# Mutations in a minibinder against a phosphoribosyltransferase domain-containing protein

The target is a phosphoribosyltransferase domain-containing protein from Pseudomonadota.

Target sequence: MNRRVLEVDALALPDHHYLDAGDTCYYAGEYTAGENHAYSDTNQLILNLKKSVDRRGRPEWRYKEQAITQAAAMFRAALNERAQLILVPVPPSKALTDPAYDDRMLRLLQQVSVNRPYDVRELVIQTYSTPAAHLADRRPTPNELVAIYRLNETLALPEPQTIFIVDDVLTTGCHYKAVKQLLARRFPNAAIYGLFVARRVPKSVADAFEALE

Starting binder sequence: MNADIKSPPESQRPTDEEIIGFGLNALYYYEKLEAGETLTPEEAFEYVKNARIFLFWLREKIKEEEQ

A model of the two together, with the target as the first chain:
Amino acid sequence: MNRRVLEVDALALPDHHYLDAGDTCYYAGEYTAGENHAYSDTNQLILNLKKSVDRRGRPEWRYKEQAITQAAAMFRAALNERAQLILVPVPPSKALTDPAYDDRMLRLLQQVSVNRPYDVRELVIQTYSTPAAHLADRRPTPNELVAIYRLNETLALPEPQTIFIVDDVLTTGCHYKAVKQLLARRFPNAAIYGLFVARRVPKSVADAFEALE
Amino acid sequence: MNADIKSPPESQRPTDEEIIGFGLNALYYYEKLEAGETLTPEEAFEYVKNARIFLFWLREKIKEEEQ
């Protein structure tokens, strides 16, 4: 599949609260918040990717598996197959020991890397679970996330030169900025980019100011 | 252009003229409101969109001038 990703350009940057002109981020589709899976192919893909892990073993679980494979194919089509890339997933909000832990991004990146010189490194770890952003009294800032993230030094070598921070949906950019802050501090010579299956696009004034995750 | 991404679109910072243009687009809607008109939901979205683009890049320009 020969799919093209787009850069979050000058017109799109203001949609993503924590991004600034120094952030170079790419995305494959547009996710429209407040709409269901039938609204667009991208909405269907994102909603299936985010399907709760408590659905494992139910008939609908196969759609999450298909979504992971589809998103991986999109990234494989977009990335230079000969480039030596470090792929760093944004950590999930649930810790590894939490029964709600969701490894979808790790599984996605492992498929992206098949027969490619890409190195998937879980360089950033969330050390304890937090509530989903829509359930919290307030949404975290990047600095608050940095405080609960830890760098996995066992994966720091060989020194990365090109890092893609990868997540499913670019909303405010909070998680991406927190990960970027840790990685830029530790690897000051690395080029750091964002790569997302989709970016959140507002349809109304209310949507423009709503943070989803 | 990032060679690690196949055929990426080219991204450029807006010129000062382009930034001012977003501000003028937002000003058009502001002046409708001052004249006592109401905006449709579509017009309100365009107003906010142009204003957010203008303010984002104005803030970036202010940061650059403070250095």
């Amino acid at each position: 599949m020969n799919r093209r990703v787009l850069e979050v350009d000058a017109l799109a940057l203001p949609d993503h609260h924590y991004l600034d002109a120094g952030d170079t981020c790419y995305y494959a589709g547009e996710y429209t918040a407040g709409e269901n899976h039938a609204y667009s192919d991208t909405n269907q893909l994102i909603l299936n990717l985010k399907k709760s892990v408590d659905r494992r073993g139910r008939p609908e679980w196969r759609y999450k598996e298909q979504a992971i494979t589809q998103a991986a194919a999109m990234f494989r089509a977009a990335l230079n197959e000969r480039a030596q890339l470090i792929l760093v997933p944004v950590p999930p909000s649930k810790a590894l020991t939490d029964p709600a832990y969701d490894d979808r991004m790790l599984r996605l990146l492992q498929q992206v890397s098949v027969n490619r010189p890409y190195d998937v490194r879980e360089l950033v770890i969330q050390t304890y679970s937090t509530p989903a952003a829509h359930l919290a009294d307030r949404r975290p800032t990047p600095n608050e996330l940095v405080a609960i993230y830890r760098l996995n030094e066992t994966l720091a070598l060989p020194e990365p030169q090109t890092i893609f921070i990868v997540d499913d949906v670019l909303t405010t950019g909070c998680h991406y900025k927190a990960v970027k802050q840790l990685l830029a501090r530790r690897f000051p010579n690395a080029a750091i980019y964002g790569l997302f299956v989709a970016r959140r696009v507002p349809k109304s004034v209310a949507d423009a100011f709503e943070a989803l995750e | 252009m990032n060679a690690d991404i196949k055929s990426p679109p080219e991204s450029q910072r807006p010129t000062d003229e382009e930034i001012i243009g977003f501000g003028l687009n937002a000003l058009y809607y502001y002046e409708k409101l001052e004249a006592g008109e109401t905006l449709t939901p579509e017009e309100a979205f365009e107003y906010v969109k142009n204003a957010r683009i203008f303010l984002f890049w104005l803030r970036e320009k202010i940061k650059e001038e403070e250095q």

Every structure and effect reported here comes from computational prediction, not from measurement.

## The binder's N-terminal loop and second helix

The first design carries S11R, in the binder's N-terminal loop, and is predicted to bind about as well as the starting sequence. The serine hydrogen-bonds to target E7, whereas the arginine finds no steady partner. Elsewhere, binder P14 gains contact with target L11, while binder I53 and F56 lose some packing. These changes may offset one another, and the starting sequence remains the working design.

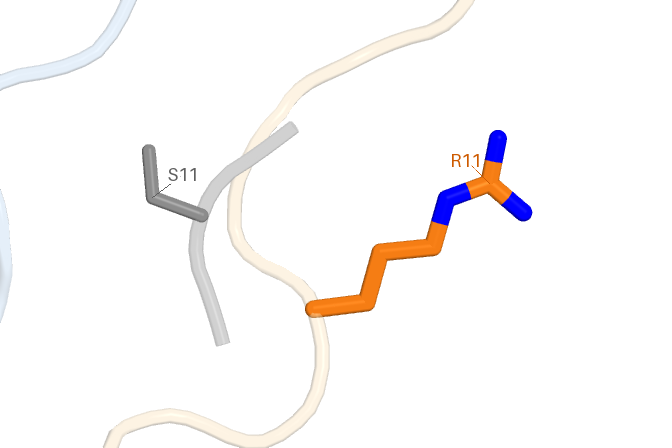
S11R, with the old binder laid onto the new pose and no target residue near enough to draw; close-ups show the old side chain in gray, the new in orange and target residues in blue. In every panel, a dashed line is a polar contact in that particular model; a bond that most other predictions lack is treated as absent in the text.

After E60I, in the second helix, the binder shows a loss in predicted affinity. The glutamate rests against target A21, but with isoleucine the complex cannot be modelled confidently. A short, branched side chain may suit this site less than a long, polar one. E60 is kept.

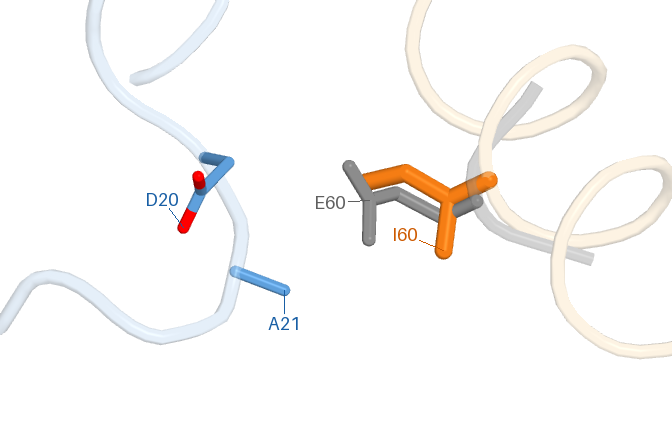
E60I beside target D20 and A21.

If A3S is made near the N-terminus, the binder is expected to bind about equally well. Both residues hydrogen-bond to target N80 through their backbone, which probably explains why an added hydroxyl matters little. The mutation is not adopted.

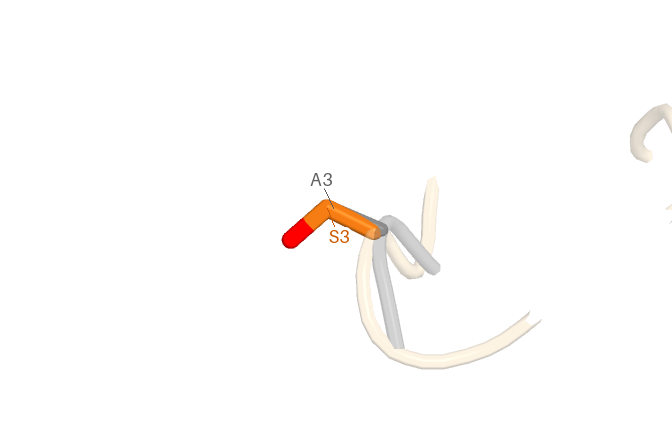
A3S, with no target residue near enough to draw.

If D4Q is introduced at the next loop position, predicted binding stays about the same. Glutamine preserves the backbone hydrogen bond with target N80 and the packing against strand residues L85 and F164, and also reaches T162. The negative charge thus appears dispensable, but the working design is unchanged.

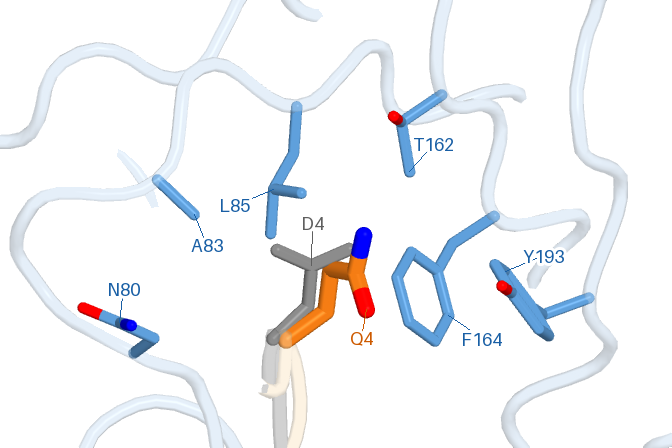
D4Q among target N80, A83, L85, T162, F164 and Y193.

## The helix face against target L11, L13 and P14

Put simply, F56N makes the binder stick less tightly in the prediction. The phenylalanine, in the second helix, lies against target L13, P14 and D20. Asparagine leaves the binder without a reliable placement, plausibly because a small amide cannot cover this partly nonpolar patch. F56 stays.

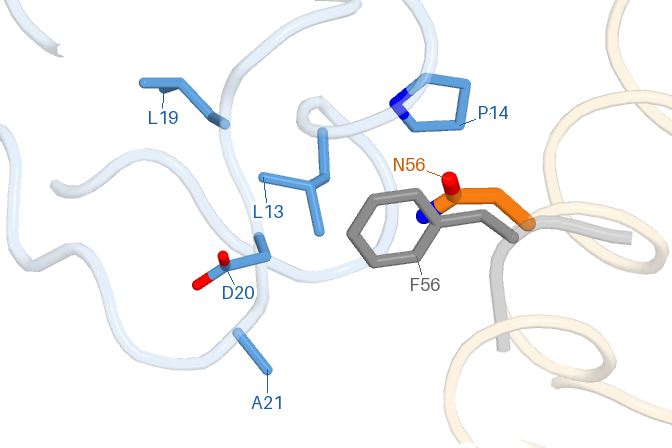
F56N with target L13, P14, L19, D20 and A21.

F56L, at the same position, also makes the binder a weaker predicted partner for the target. Again the modelled arrangement is uncertain. Leucine is hydrophobic, so that property alone seems insufficient, and the size or flat shape of the ring may matter. The mutation is discarded.

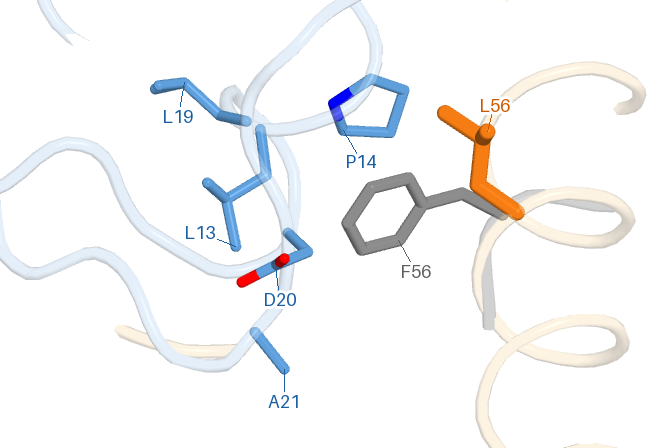
F56L laid onto the earlier design's pose, with target L13, P14, L19, D20 and A21.

After I53M, about one helical turn earlier, the binder shows a large loss in predicted affinity. Isoleucine sits against target L11 and P14, whereas the methionine design has no dependable bound structure. A longer, more flexible chain may fill this space less well than a compact, branched one. I53 is retained.

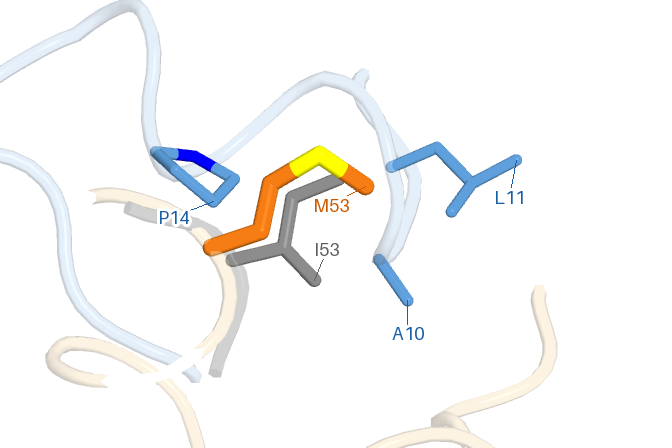
I53M near target A10, L11 and P14.

## The loop along the target's N-terminal segment

If E10G is made in the binder's loop, the binder is predicted to bind far better. The glutamate has no steady target contact, and the glycine only grazes target D9, so direct contacts explain little. Nearby, binder I5 gains packing against target A78 and L79, and binder S7 hydrogen-bonds to the backbone of target E7. Binder S11 gives up its bond to E7, and binder K6 loses some packing. Glycine may let the loop settle more favorably, and it removes a negative charge near the target's acidic E7 and D9. The E10G variant becomes the working design.

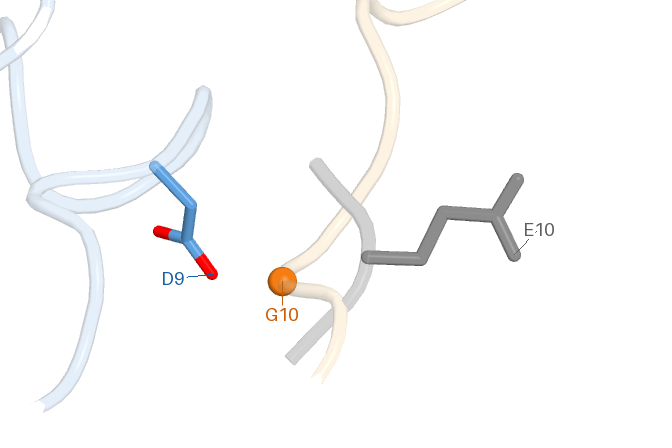
E10G near target D9, with the old binder laid onto the new pose.

If P8N is introduced into this loop, predicted binding weakens sharply. Asparagine keeps the proline's contacts with target R4 and L6 and adds a backbone hydrogen bond with target V5. However, binder S7 loses its hydrogen bonds to the backbone of target V5 and E7, and binder S11 leaves target L11. The rigid proline probably holds its neighbors in position, and it is kept.

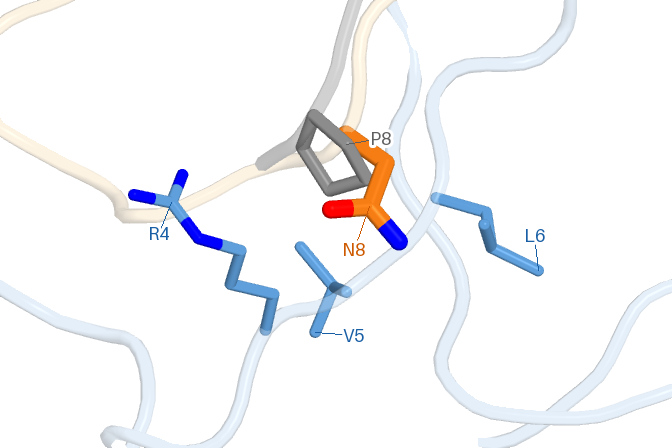
P8N against target R4, V5 and L6.

## Side-chain size and shape in the helix and loop

In plain terms, F56W is predicted to make the binder hold the target far less tightly. In the working design, the phenylalanine touches target L13, P14, L19 and D20. Tryptophan keeps all of these but L19, while binder E60 loses contact with target A21. Together with the asparagine and leucine results, this suggests a site closely matched to phenylalanine, which remains in place.

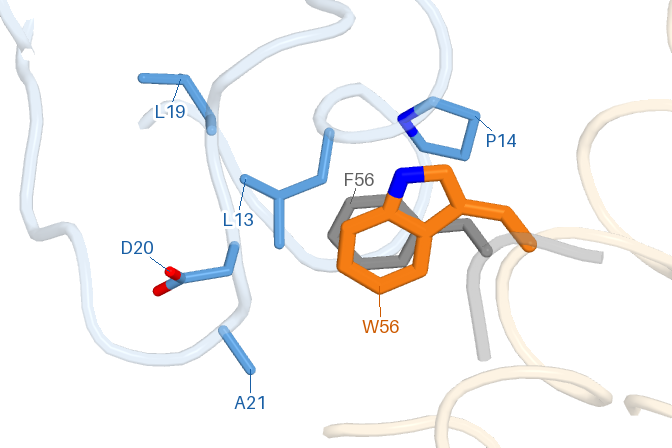
F56W with target L13, P14, L19, D20 and A21.

I53E, in the same helix, makes predicted binding far worse. The isoleucine's packing against target L11 and P14 gives way to a complex that cannot be placed with confidence. A carboxylate is probably costly between these nonpolar residues, and the methionine result suggests that shape counts too. I53 again stays.

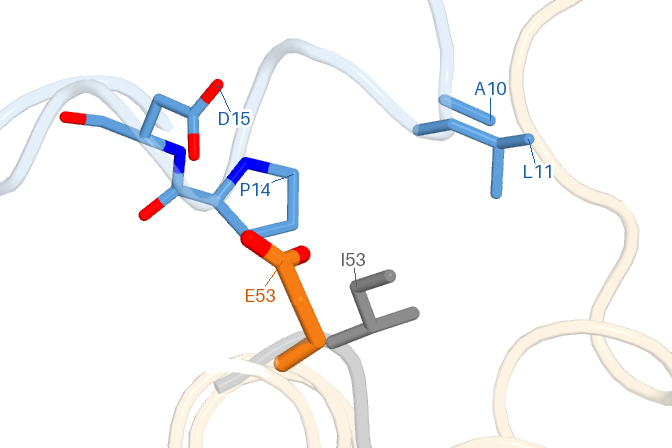
I53E laid onto the earlier design's pose, with target A10, L11, P14 and D15.

After D4S, in the loop, the binder's predicted affinity falls far below that of the working design. The backbone bond with target N80 and the contact with F164 survive, but packing against target A83 and L85 disappears. Since glutamine is tolerated in the starting sequence, side-chain reach seems more important than charge. D4 is kept.

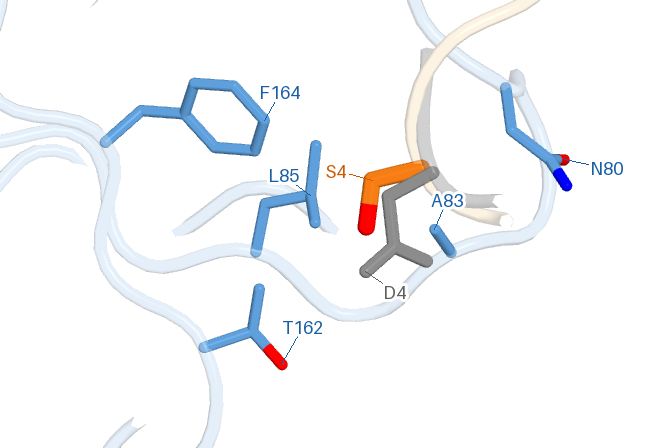
D4S among target N80, A83, L85, T162 and F164.

## Contacts with the two ends of the target chain

If F45G is made in the second helix, the binder is expected to bind far worse. The phenylalanine lies across target P202, K203 and S204, whereas glycine makes no lasting contact. The binder shifts, and its V48 loses target V205 and F209. The ring appears to anchor this part of the interface, and glycine may also destabilize the helix. The mutation is rejected.

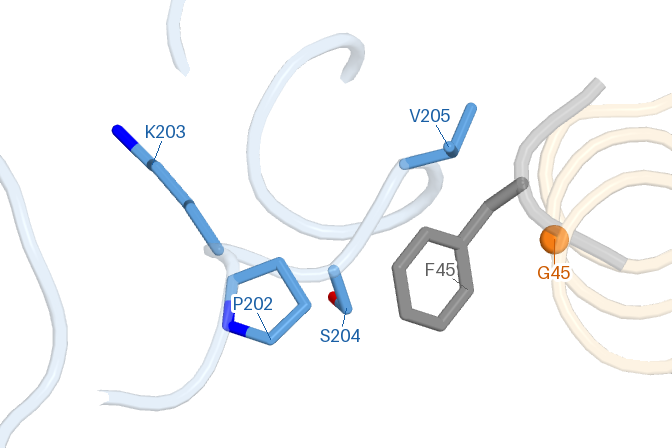
F45G beside target P202, K203, S204 and V205.

If S11R is introduced into the loop that now carries G10, predicted binding improves. Here the serine touches target D9 and L11 and hydrogen-bonds to D9 through both backbone and side chain. Arginine loses the side-chain bond, keeps the rest and adds a backbone hydrogen bond with target A10. Its positive charge may suit this acidic stretch, although no salt bridge is seen. Because S11R has little effect in the starting sequence, its benefit appears to depend on E10G. It joins the working design.

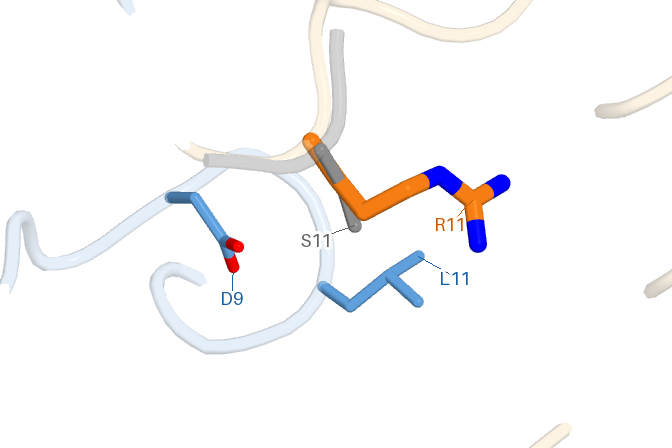
S11R against target D9 and L11.

Simply stated, F45L leaves the binder sticking far less tightly in the prediction. With leucine replacing the ring that covers target P202, K203 and S204, no trustworthy arrangement emerges. As glycine also fares poorly, the site seems to need a broad, probably aromatic surface. F45 is retained.

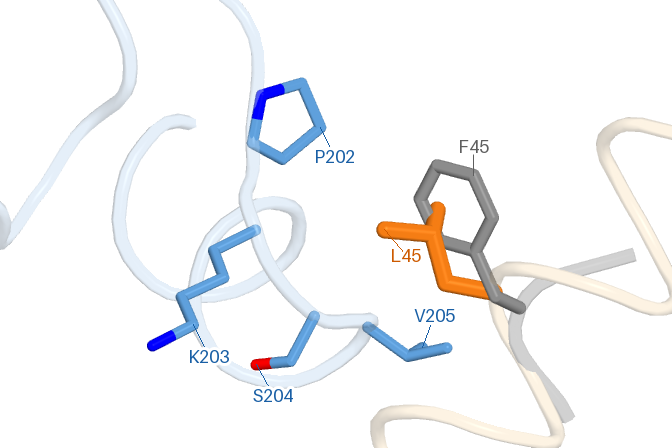
F45L beside target P202, K203, S204 and V205.

## What the target wants from a binder

The best design overall is E10G/S11R, which has a confidently modelled interface and is predicted to bind far better than the starting sequence.

Final binder sequence: MNADIKSPPGRQRPTDEEIIGFGLNALYYYEKLEAGETLTPEEAFEYVKNARIFLFWLREKIKEEEQ

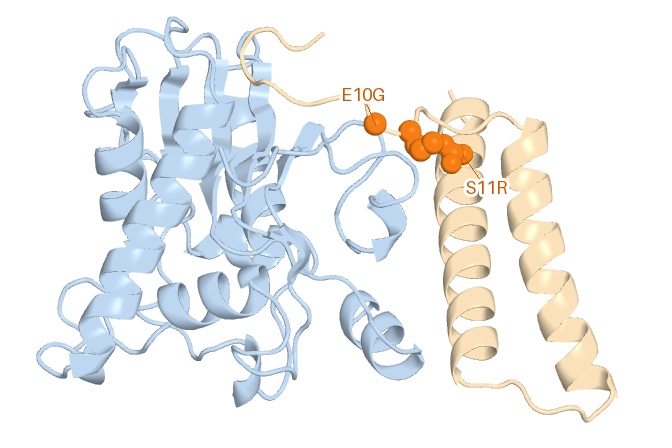
The final complex, with the target in pale blue, the binder in pale orange and the side chains that differ from the start as orange spheres.

The predictions favor a loop that makes backbone hydrogen bonds with target A78, N80, D9 and A10. Within that loop, they favor aspartate or possibly glutamine at position 4 to reach target L85 and F164, proline at 8, glycine at 10 and, alongside that glycine, arginine at 11. Position 3 accepts alanine or serine.

On the second helix, they favor phenylalanine at 45 against target P202 to S204, isoleucine at 53 against target P14, phenylalanine at 56 against target L13, P14, L19 and D20, and glutamate at 60 beside target A21. Binder I5, S7, V48, R52 and W57 also contribute modelled contacts, but their alternatives are untested.

The predictions argue against shortening residue 4, replacing the proline at 8 with asparagine, shrinking either of these phenylalanines or enlarging the one at 56. They also disfavor a flexible or charged side chain at 53 and isoleucine at 60. On this helix face, fit appears to matter more than hydrophobicity alone.